The starting design is an 83-residue minibinder that lays its fifth strand along a strand of the target, pairing backbone to backbone, while its first helix rests against a neighbouring target helix. That target is the N-terminal domain of a galactosyltransferase from Burkholderiaceae.

Target sequence: MPPFKISVIVATYNWPEALRLCLLSLCTQTDPDYEIIVADDGSKEATKFVIDELAAKTCVPLTQVWQEDDGCRKTRIANHAIAASTGSYLIFIDGDCIAQPDFVAQHRKLAQKKFLITGSRILLSDKLSKALLTKQSWDFSEFKRQILTYRLQGDLNKFLQLIFKRGDGNWRHFKRFFWRRIKGCNMSCWKTDALAIGGFDENLVGWAHEDADFVFRLEHSGVTRKSGSWATEVIHLYHRVRDQSLGDASVARLKKKIQEMSQSLN

Starting design: SRRKHVRLTLEAVQKFREEALRLPPGGEIEILVRVGDEEVYFEAKYSSKEDPEHGKRRSLLEHVYEEDGRRRKILVTTYEPLQ

Structure prediction before any mutation:
């Protein structure tokens, strides 16, 4: 496959301490050809300070796309980030996730024409998350040396995927849509495929299943879903449970859209 | 206003950015982008400043558009190596 540039799109809203850890991990990737775009849904000045500080230190192109805070418009800011991207391939990660050093490279290795990657995550305990958020520095080698201790203390939900990686293969391919196993905090696709479906659905407001909607529309357009497990795992910081009332309304809209698109036979 | 404000598409925003980035530093313009049979109006300001202490170019694209009867402000700040 000819060389291509990757745009890493980071979603953030008013959590500068998490974003710093995320960006520290993304600024030091082993992959040689990528940019970072922070999709900022109206964060206050502390978030801008973090971005500006890291931008001064990194050699990786870094863009902040910021919109006025209008009641959780994550899909809108993600679409503006797609528009600002200069890469051919898009990686989506949440700003409360920490990437492995080869995160971008692994997504690149799995990238395939007419495929999207849905990755997986390793969940941190509240205790370990607070410790990392207080330290505000990141060293993956140091984290990995403690991995068994963290696992035995209950601070990780799994760990082997940070040690062992699996190569590409047909075993990664999904045969049909399954909305409950999509992690918007770790997925990737070709920019041309995202543009062909018009990006994220901006009618999804609040904490919604916008990632499941996005994947469903990609699959309906002829893109095949491929597992990024055992390759692309991100380390996910603990956070509070979100308001489920907005999630219910978004699920209803997603179900309606799936029904409408399924009735539109190819 | 003599212009009809329409919902922005991703394609319209991309075309807008391509045109806006041709502006010289310090430029301000109103940009009209055609999307199908409709025209989308943007107000944009572009600036760029070198920071030799950190070896960076800092670019800011500020733009305002109207969607659903609301004016929306987007700031795009890019840091890239001077070389």
């Amino acid at each position: 496959m000819p060389p291509f540039k990757i745009s890493v799109i980071v979603a953030t809203y008013n959590w500068p301490e998490a974003l710093r850890l995320c960006l520290l991990s993304l600024c030091t990737q082993t992959d040689p050809d990528y940019e970072i775009i922070v999709a900022d849904d109206g964060s206050k000045e502390a978030t801008k300070f973090v971005i500006d500080e890291l931008a001064a230190k990194t050699c990786v192109p870094l863009t902040q796309v910021w919109q006025e805070d209008d009641g959780c418009r994550k899909t809108r800011i993600a679409n503006h980030a797609i528009a600002a991207s200069t890469g051919s391939y898009l990686i989506f990660i949440d700003g409360d996730c920490i990437a492995q050093p080869d995160f971008v490279a692994q997504h690149r290795k799995l990238a395939q024409k007419k495929f999207l990657i849905t990755g997986s995550r390793i969940l941190l305990s509240d205790k370990l998350s607070k410790a990392l958020l207080t330290k505000q520095s990141w060293d993956f080698s140091e984290f990995k040396r403690q991995i068994l201790t963290y696992r035995l203390q209950g601070d990780l939900n799994k760990f082997l995927q940070l040690i062992f990686k699996r190569g590409d293969g047909n075993w990664r391919h999904f045969k049909r849509f399954f909305w409950r196993r999509i992690k918007g905090c770790n997925m990737s696709c070709w920019k041309t495929d995202a543009l062909a479906i018009g990006g994220f659905d901006e009618n999804l407001v609040g904490w919604a299943h916008e990632d499941a909607d996005f994947v469903f529309r990609l699959e309906h357009s002829g893109v095949t879903r491929k597992s990024g497990s055992w390759a692309t795992e991100v380390i996910h910081l603990y956070h509070r449970v979100r308001d489920q009332s907005l999630g219910d309304a978004s699920v209803a809209r997603l179900k309606k859209k799936i029904q409408e698109m399924s009735q539109s036979l190819n | 206003s003599r212009r009809k404000h329409v919902r922005l598409t991703l394609e319209a925003v991309q075309k807008f950015r391509e045109e806006a980035l041709r502006l010289p530093p310090g430029g301000e313009i109103e940009i009209l982008v055609r999307v199908g049979d409709e025209e989308v109006y943007f107000e944009a300001k572009y600036s760029s400043k070198e920071d030799p202490e950190h070896g960076k170019r800092r670019s800011l694209l500020e733009h305002v558009y109207e969607e659903d009867g609301r004016r929306r402000k987007i700031l795009v700040t890019t840091y890239e190596p001077l070389q």

Every structure here is computed, and each effect on binding comes from calculation rather than experiment. Mutations are always in the binder, and each variant is compared with the parent, the best design up to that point.

## Arg7 and Thr77

We begin with asparagine in place of Arg7, which forms a salt bridge with target Glu202, and leucine in place of Thr77, whose backbone pairs with target Gln64. The pair is predicted to be tolerated, with no gain, so the parent stays. The salt bridge disappears, but binder Val6 now meets Glu202, perhaps compensating, and Leu77 keeps the backbone bond.

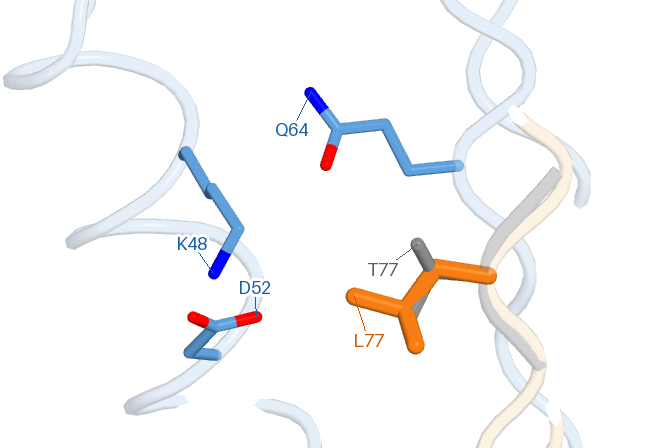
Leucine in place of Thr77 near target Lys48, Asp52 and Gln64, with the old side chain gray, the new one orange and target residues blue. Throughout, dashed lines are the polar contacts of just the one model drawn; the discussion ignores those that don't recur across predictions.

## Gln14 and Tyr79

Next comes tryptophan in place of Gln14, which lies against target Ala83 and Leu195, with glutamine in place of Tyr79, which hydrogen-bonds to target Asp52 and covers Ala55. Predicted affinity decreases sharply, and no reliable binding arrangement emerges. Tryptophan may crowd the helix contact, or glutamine may fail to replace the ring's packing.

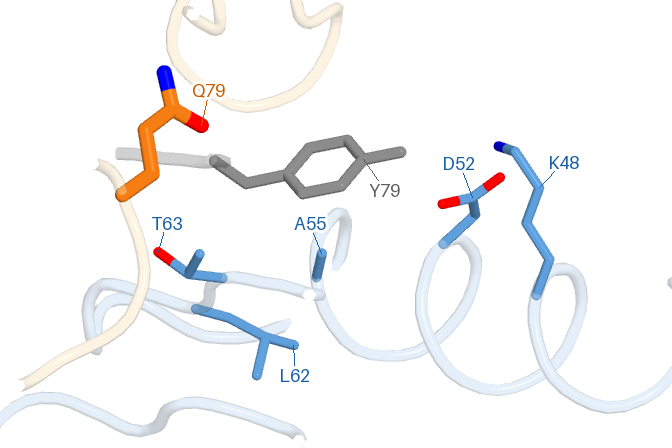
Glutamine in place of Tyr79, overlaid on the parent's pose near target Asp52, Ala55 and Leu62.

## Lys56 and Thr77

Lys56 touches target Ala56 and hydrogen-bonds to the backbone of target Thr58. We put asparagine in its place, and histidine in place of Thr77, the partner of target Gln64. Predicted affinity is essentially unchanged, and the parent stands. Asn56 only grazes the target, while His77 keeps the pairing and reaches target Lys48, so loss and gain may cancel.

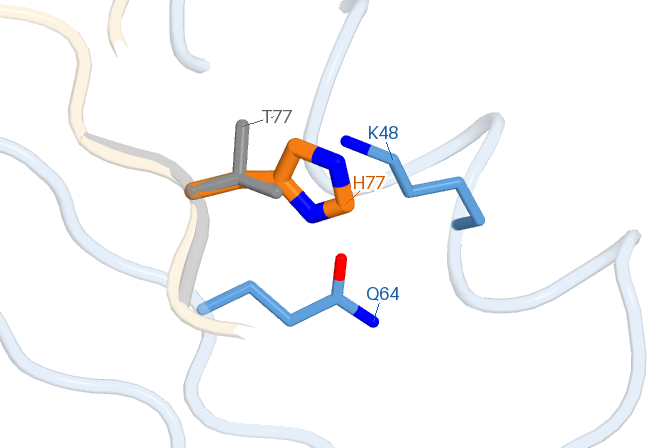
Histidine in place of Thr77, with target Lys48 and Gln64.

## Leu10, Leu23 and Phe42

Here we have glutamine in place of Leu10, which nestles against target Ile82, Ala83 and Leu195. Away from the interface, asparagine goes in place of Leu23 and methionine in place of Phe42. This combination is predicted to be advantageous, and all three mutations enter the new parent. Gln10 hydrogen-bonds to target Lys191 and the backbone of Ser85. Polar partners bordering a hydrophobic patch plausibly suit an amide, although its contribution is not isolated.

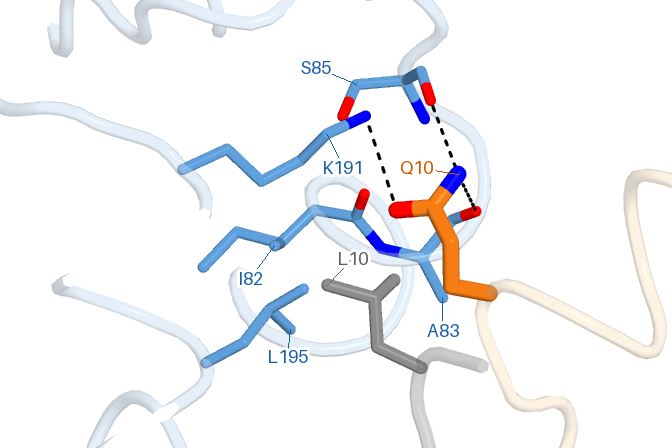
Glutamine in place of Leu10, with the old binder overlaid on the new pose near target Ala83, Ser85 and Lys191.

## His54, Leu75 and Val76

This variant has asparagine in place of His54, phenylalanine in place of Leu75 and asparagine in place of Val76. The original residues rest on target Ala56, Trp66 and Val65, respectively. The set is predicted to be severely damaging, leaving the binder's placement uncertain. Asparagine favors strands less than valine does and is polar, so it may unsettle the pairing.

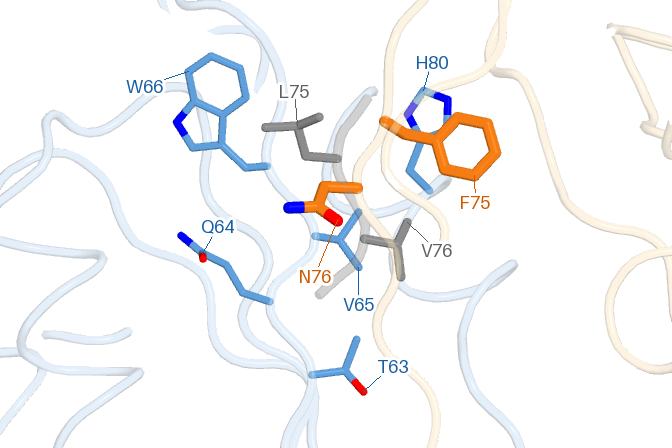
Phenylalanine in place of Leu75 and asparagine in place of Val76, overlaid on the parent's pose near target Val65 and Trp66.

## His54, Arg70 and Leu75

Now take isoleucine in place of His54, tyrosine in place of Arg70 and tyrosine in place of Leu75. Besides altering the contacts with target Ala56 and Trp66, this replaces a salt-bridge partner of target Asp70. Predicted affinity decreases steeply, with no dependable model of the complex. Lost charge or an awkward ring beside Trp66 could contribute.

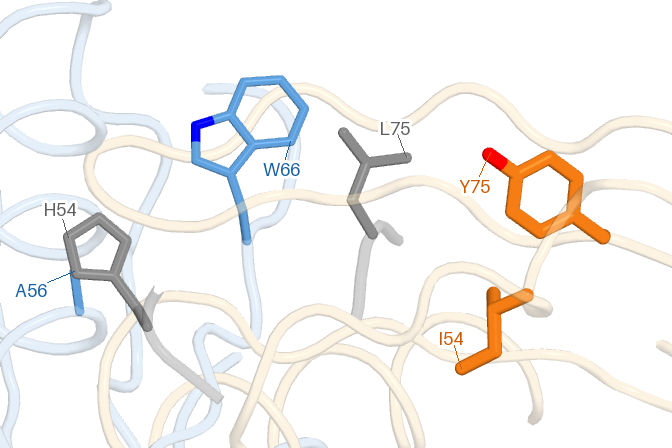
Tyrosine in place of Leu75 and isoleucine in place of His54, overlaid on the parent's pose near target Trp66 and Ala56.

## Lys56, Glu67 and Ile74

We try glutamine in place of Lys56, isoleucine in place of Glu67 and lysine in place of Ile74. In the parent, Lys56 bonds to the target backbone, Glu67 lies near the like-charged target Glu202, and Ile74 contacts target Gln67 and His80. Together they are predicted to be very damaging, and the binder finds no convincing position. Partly burying a charge at 74 is one possible cause.

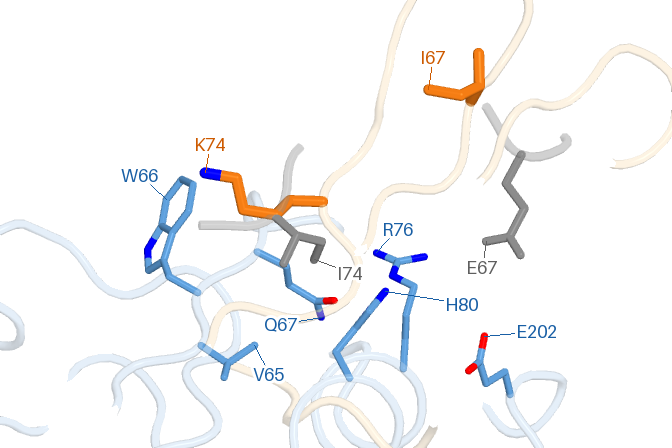
Lysine in place of Ile74 and isoleucine in place of Glu67, overlaid on the parent's pose near target Gln67, Arg76 and His80.

## Gln10 and Leu75

Consider methionine in place of Gln10, the partner of target Ser85 and Lys191, with arginine in place of Leu75, beside target Trp66. Predicted affinity decreases. Arg75 preserves both pairing and packing, whereas Met10 touches only target Ala83, which points tentatively to the missing hydrogen bonds.

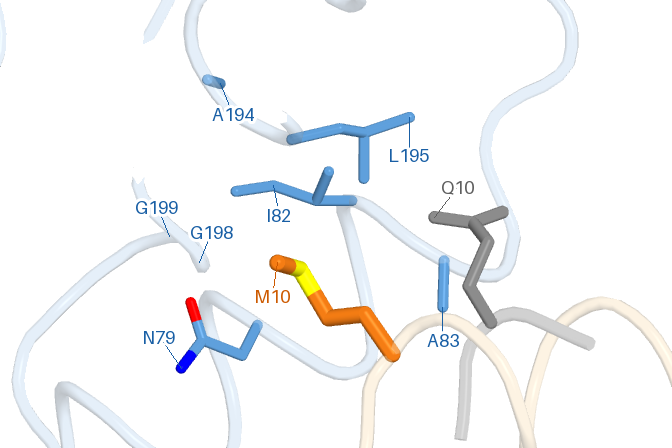
Methionine in place of Gln10, with the old binder overlaid on the new pose near target Ile82, Ala83 and Leu195.

## Gln10 and Arg72

What about phenylalanine in place of Gln10, with lysine in place of Arg72? The glutamine bonds to target Ser85 and Lys191; the arginine bridges to target Asp70 and leans on Arg76. The result is predicted to be damaging. Lys72 keeps the bridge, and Phe10 packs broadly around target Ile82, Ala83 and Leu195. That extra packing apparently does not repay the lost polar bonds.

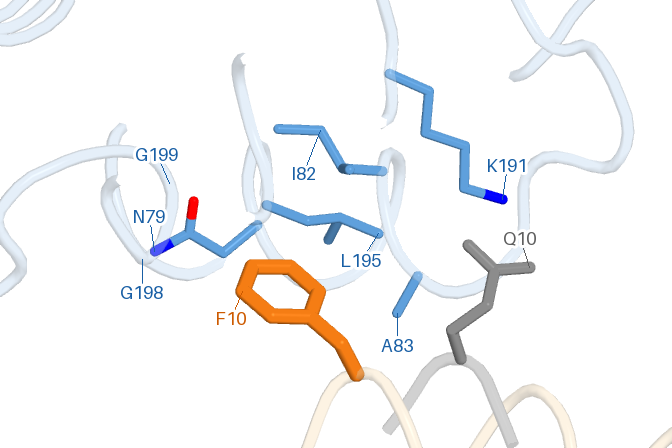
Phenylalanine in place of Gln10, with target Ile82, Ala83, Lys191 and Leu195.

## Leu75 and Tyr79

Here asparagine goes in place of Leu75, on target Trp66, and phenylalanine in place of Tyr79, by target Asp52. Predicted affinity decreases greatly, and the complex cannot be modelled with confidence. Phenylalanine lacks the hydroxyl that bonds to Asp52, and asparagine offers Trp66 little hydrophobic surface; either could matter.

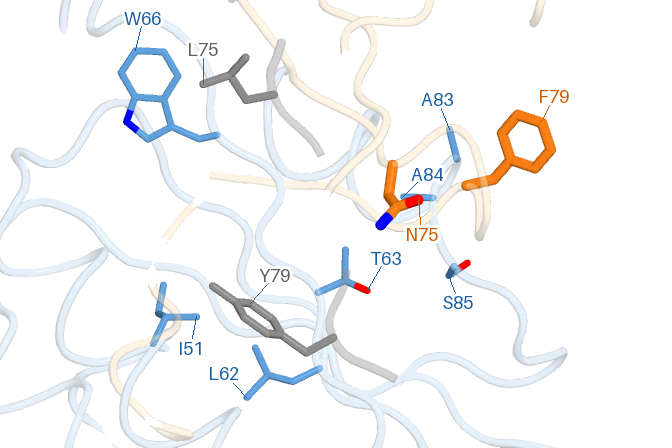
Phenylalanine in place of Tyr79 and asparagine in place of Leu75, overlaid on the parent's pose near target Leu62, Thr63 and Trp66.

## Arg7 and Ile74

We turn to lysine in place of Arg7, which bridges to target Glu202, and leucine in place of Ile74, which touches target Gln67 and His80. Both together are predicted to be tolerated, without displacing the parent. Lys7 retains the bridge and Leu74 sits against target Val65 and His80, so similar chemistry seems to suffice.

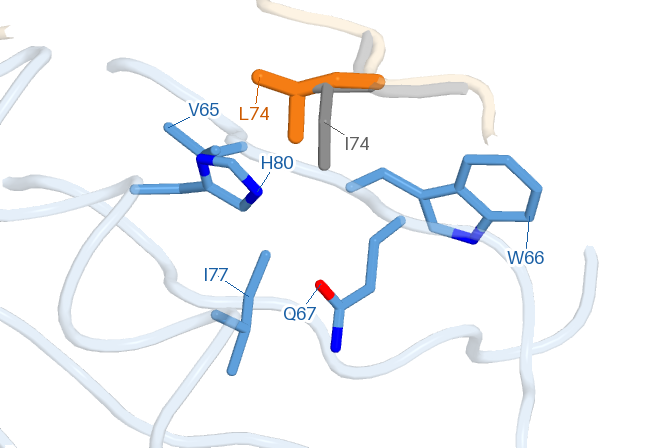
Leucine in place of Ile74, with target Val65, Gln67 and His80.

## Arg71 and Thr77

This variant carries phenylalanine in place of Arg71, which only brushes target Glu68, and isoleucine in place of Thr77, paired with target Gln64. A large decrease in affinity is predicted, with no trustworthy pose. The contacts don't explain it, particularly as position 77 has accepted leucine and histidine.

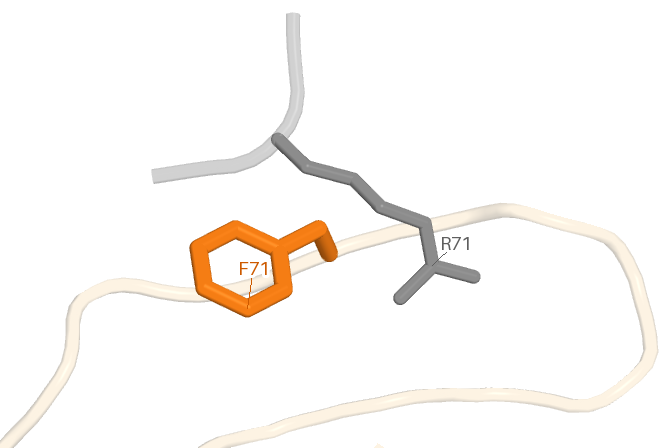
Phenylalanine in place of Arg71, overlaid on the parent's pose, with no target residue close enough to draw.

## His54 and Val64

Next is tyrosine in place of His54, which rests on target Ala56, with isoleucine in place of Val64, which has no lasting target contact. The pair is predicted to be highly damaging, and the binding geometry is unresolved. So small a contact hardly accounts for this, though His54 might help shape its loop.

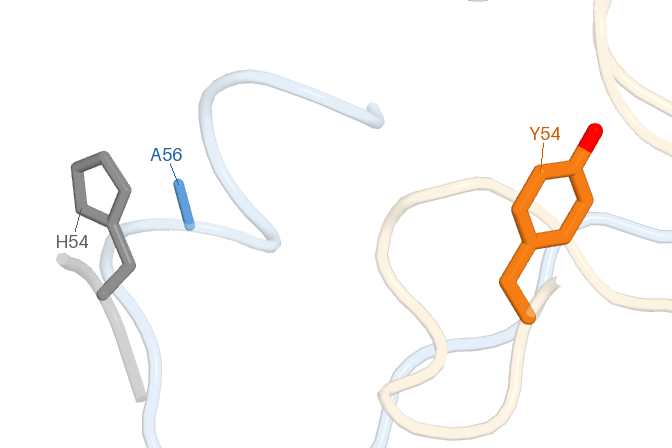
Tyrosine in place of His54, overlaid on the parent's pose beside target Ala56.

## Glu18 and Leu60

Now we put serine in place of Glu18 and glutamate in place of Leu60; neither original residue steadily touches the target. Predicted affinity increases, and both mutations are carried forward. Ser18 stays off the interface, while Glu60 forms a salt bridge with target Lys48, and binder His5 gains a hydrogen bond to target Glu202. The new charge pair is the likeliest reason, especially as binder Arg58 places a like charge near Lys48.

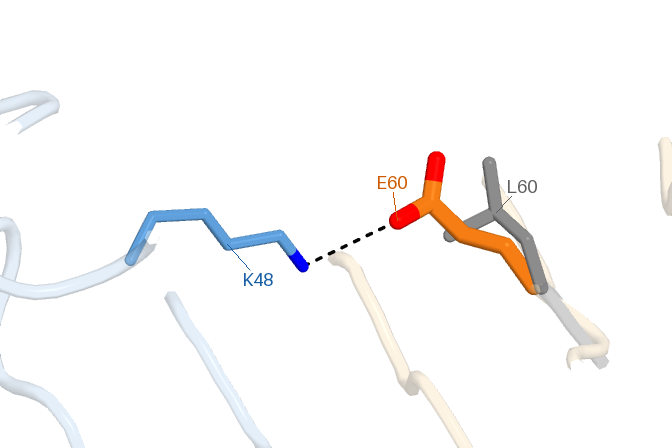
Glutamate in place of Leu60, with target Lys48.

## Arg3, Leu8 and Leu75

Take lysine in place of Arg3, valine in place of Leu8 and alanine in place of Leu75. Arg3 skims target Asn203, and the leucines lie against target His80 and Trp66, respectively. Predicted affinity decreases. Lys3 makes no steady contact, while Val8 and Ala75 keep their backbone bonds but lose their packing, suggesting that these side chains are too short.

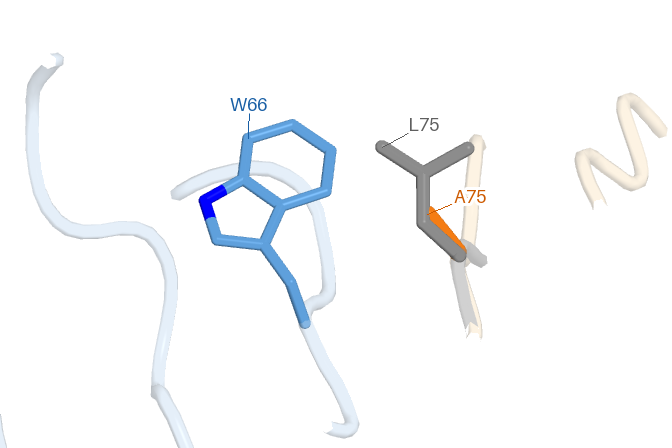
Alanine in place of Leu75, with target Trp66.

## Gln10, Phe16 and His54

Here we have glutamate in place of Gln10, tryptophan in place of Phe16 and tyrosine in place of His54. In this parent, Gln10 contacts target Ala83 and Lys191, Phe16 has no regular target partner, and His54 touches target Ala56. The trio is predicted to be strongly damaging. The binder shifts, Glu10 and Tyr54 lose contact, and Trp16 meets target Lys255. The hold of binder Leu8 on target His80 also goes, so the cost may be spread across the interface.

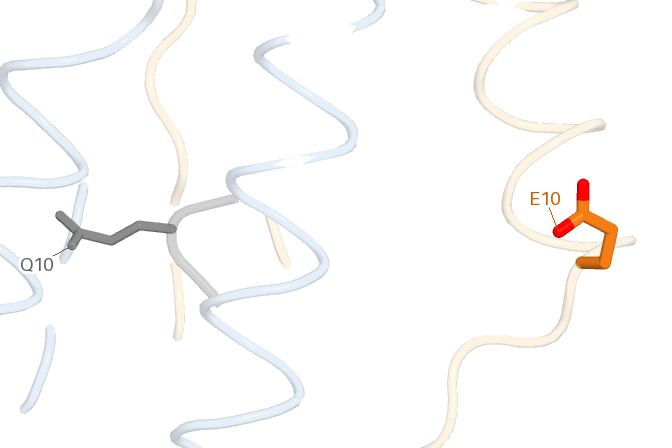
Glutamate in place of Gln10, with the old binder overlaid on the new pose and no target residue close enough to draw.

## The resulting design

The best design overall carries Gln10, Ser18, Asn23, Met42 and Glu60. Its interface is modelled with confidence, and its predicted affinity is far above that of the start.

Final design: SRRKHVRLTQEAVQKFRSEALRNPPGGEIEILVRVGDEEVYMEAKYSSKEDPEHGKRRSELEHVYEEDGRRRKILVTTYEPLQ

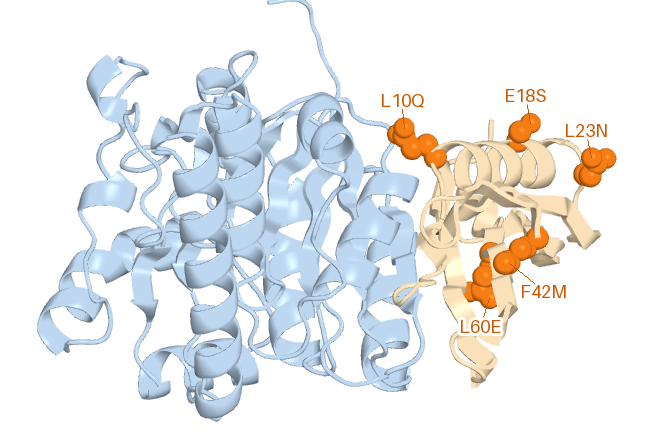
The whole final complex, with the target pale blue, the binder pale orange and the side chains that differ from the start as orange spheres.

So what does this target want? Since mutations came in groups, each preference is an inference. The predictions favor a binder strand, residues 73 to 79, paired with target Leu62, Gln64, Trp66 and Glu68. Along it, they favor isoleucine or leucine at 74, leucine at 75, valine at 76 and tyrosine at 79, whose hydroxyl reaches target Asp52. Around it, they favor leucine at 8 against target His80, a neutral amide at 10 for target Lys191, and an acid at 60 for target Lys48.

Binder positions 7 and 77 allow some variety. The predictions disfavor hydrophobic or acidic replacements for Gln10 and a positive charge at 74, and every variant that replaces His54, Leu75 or Tyr79 is predicted to bind more weakly.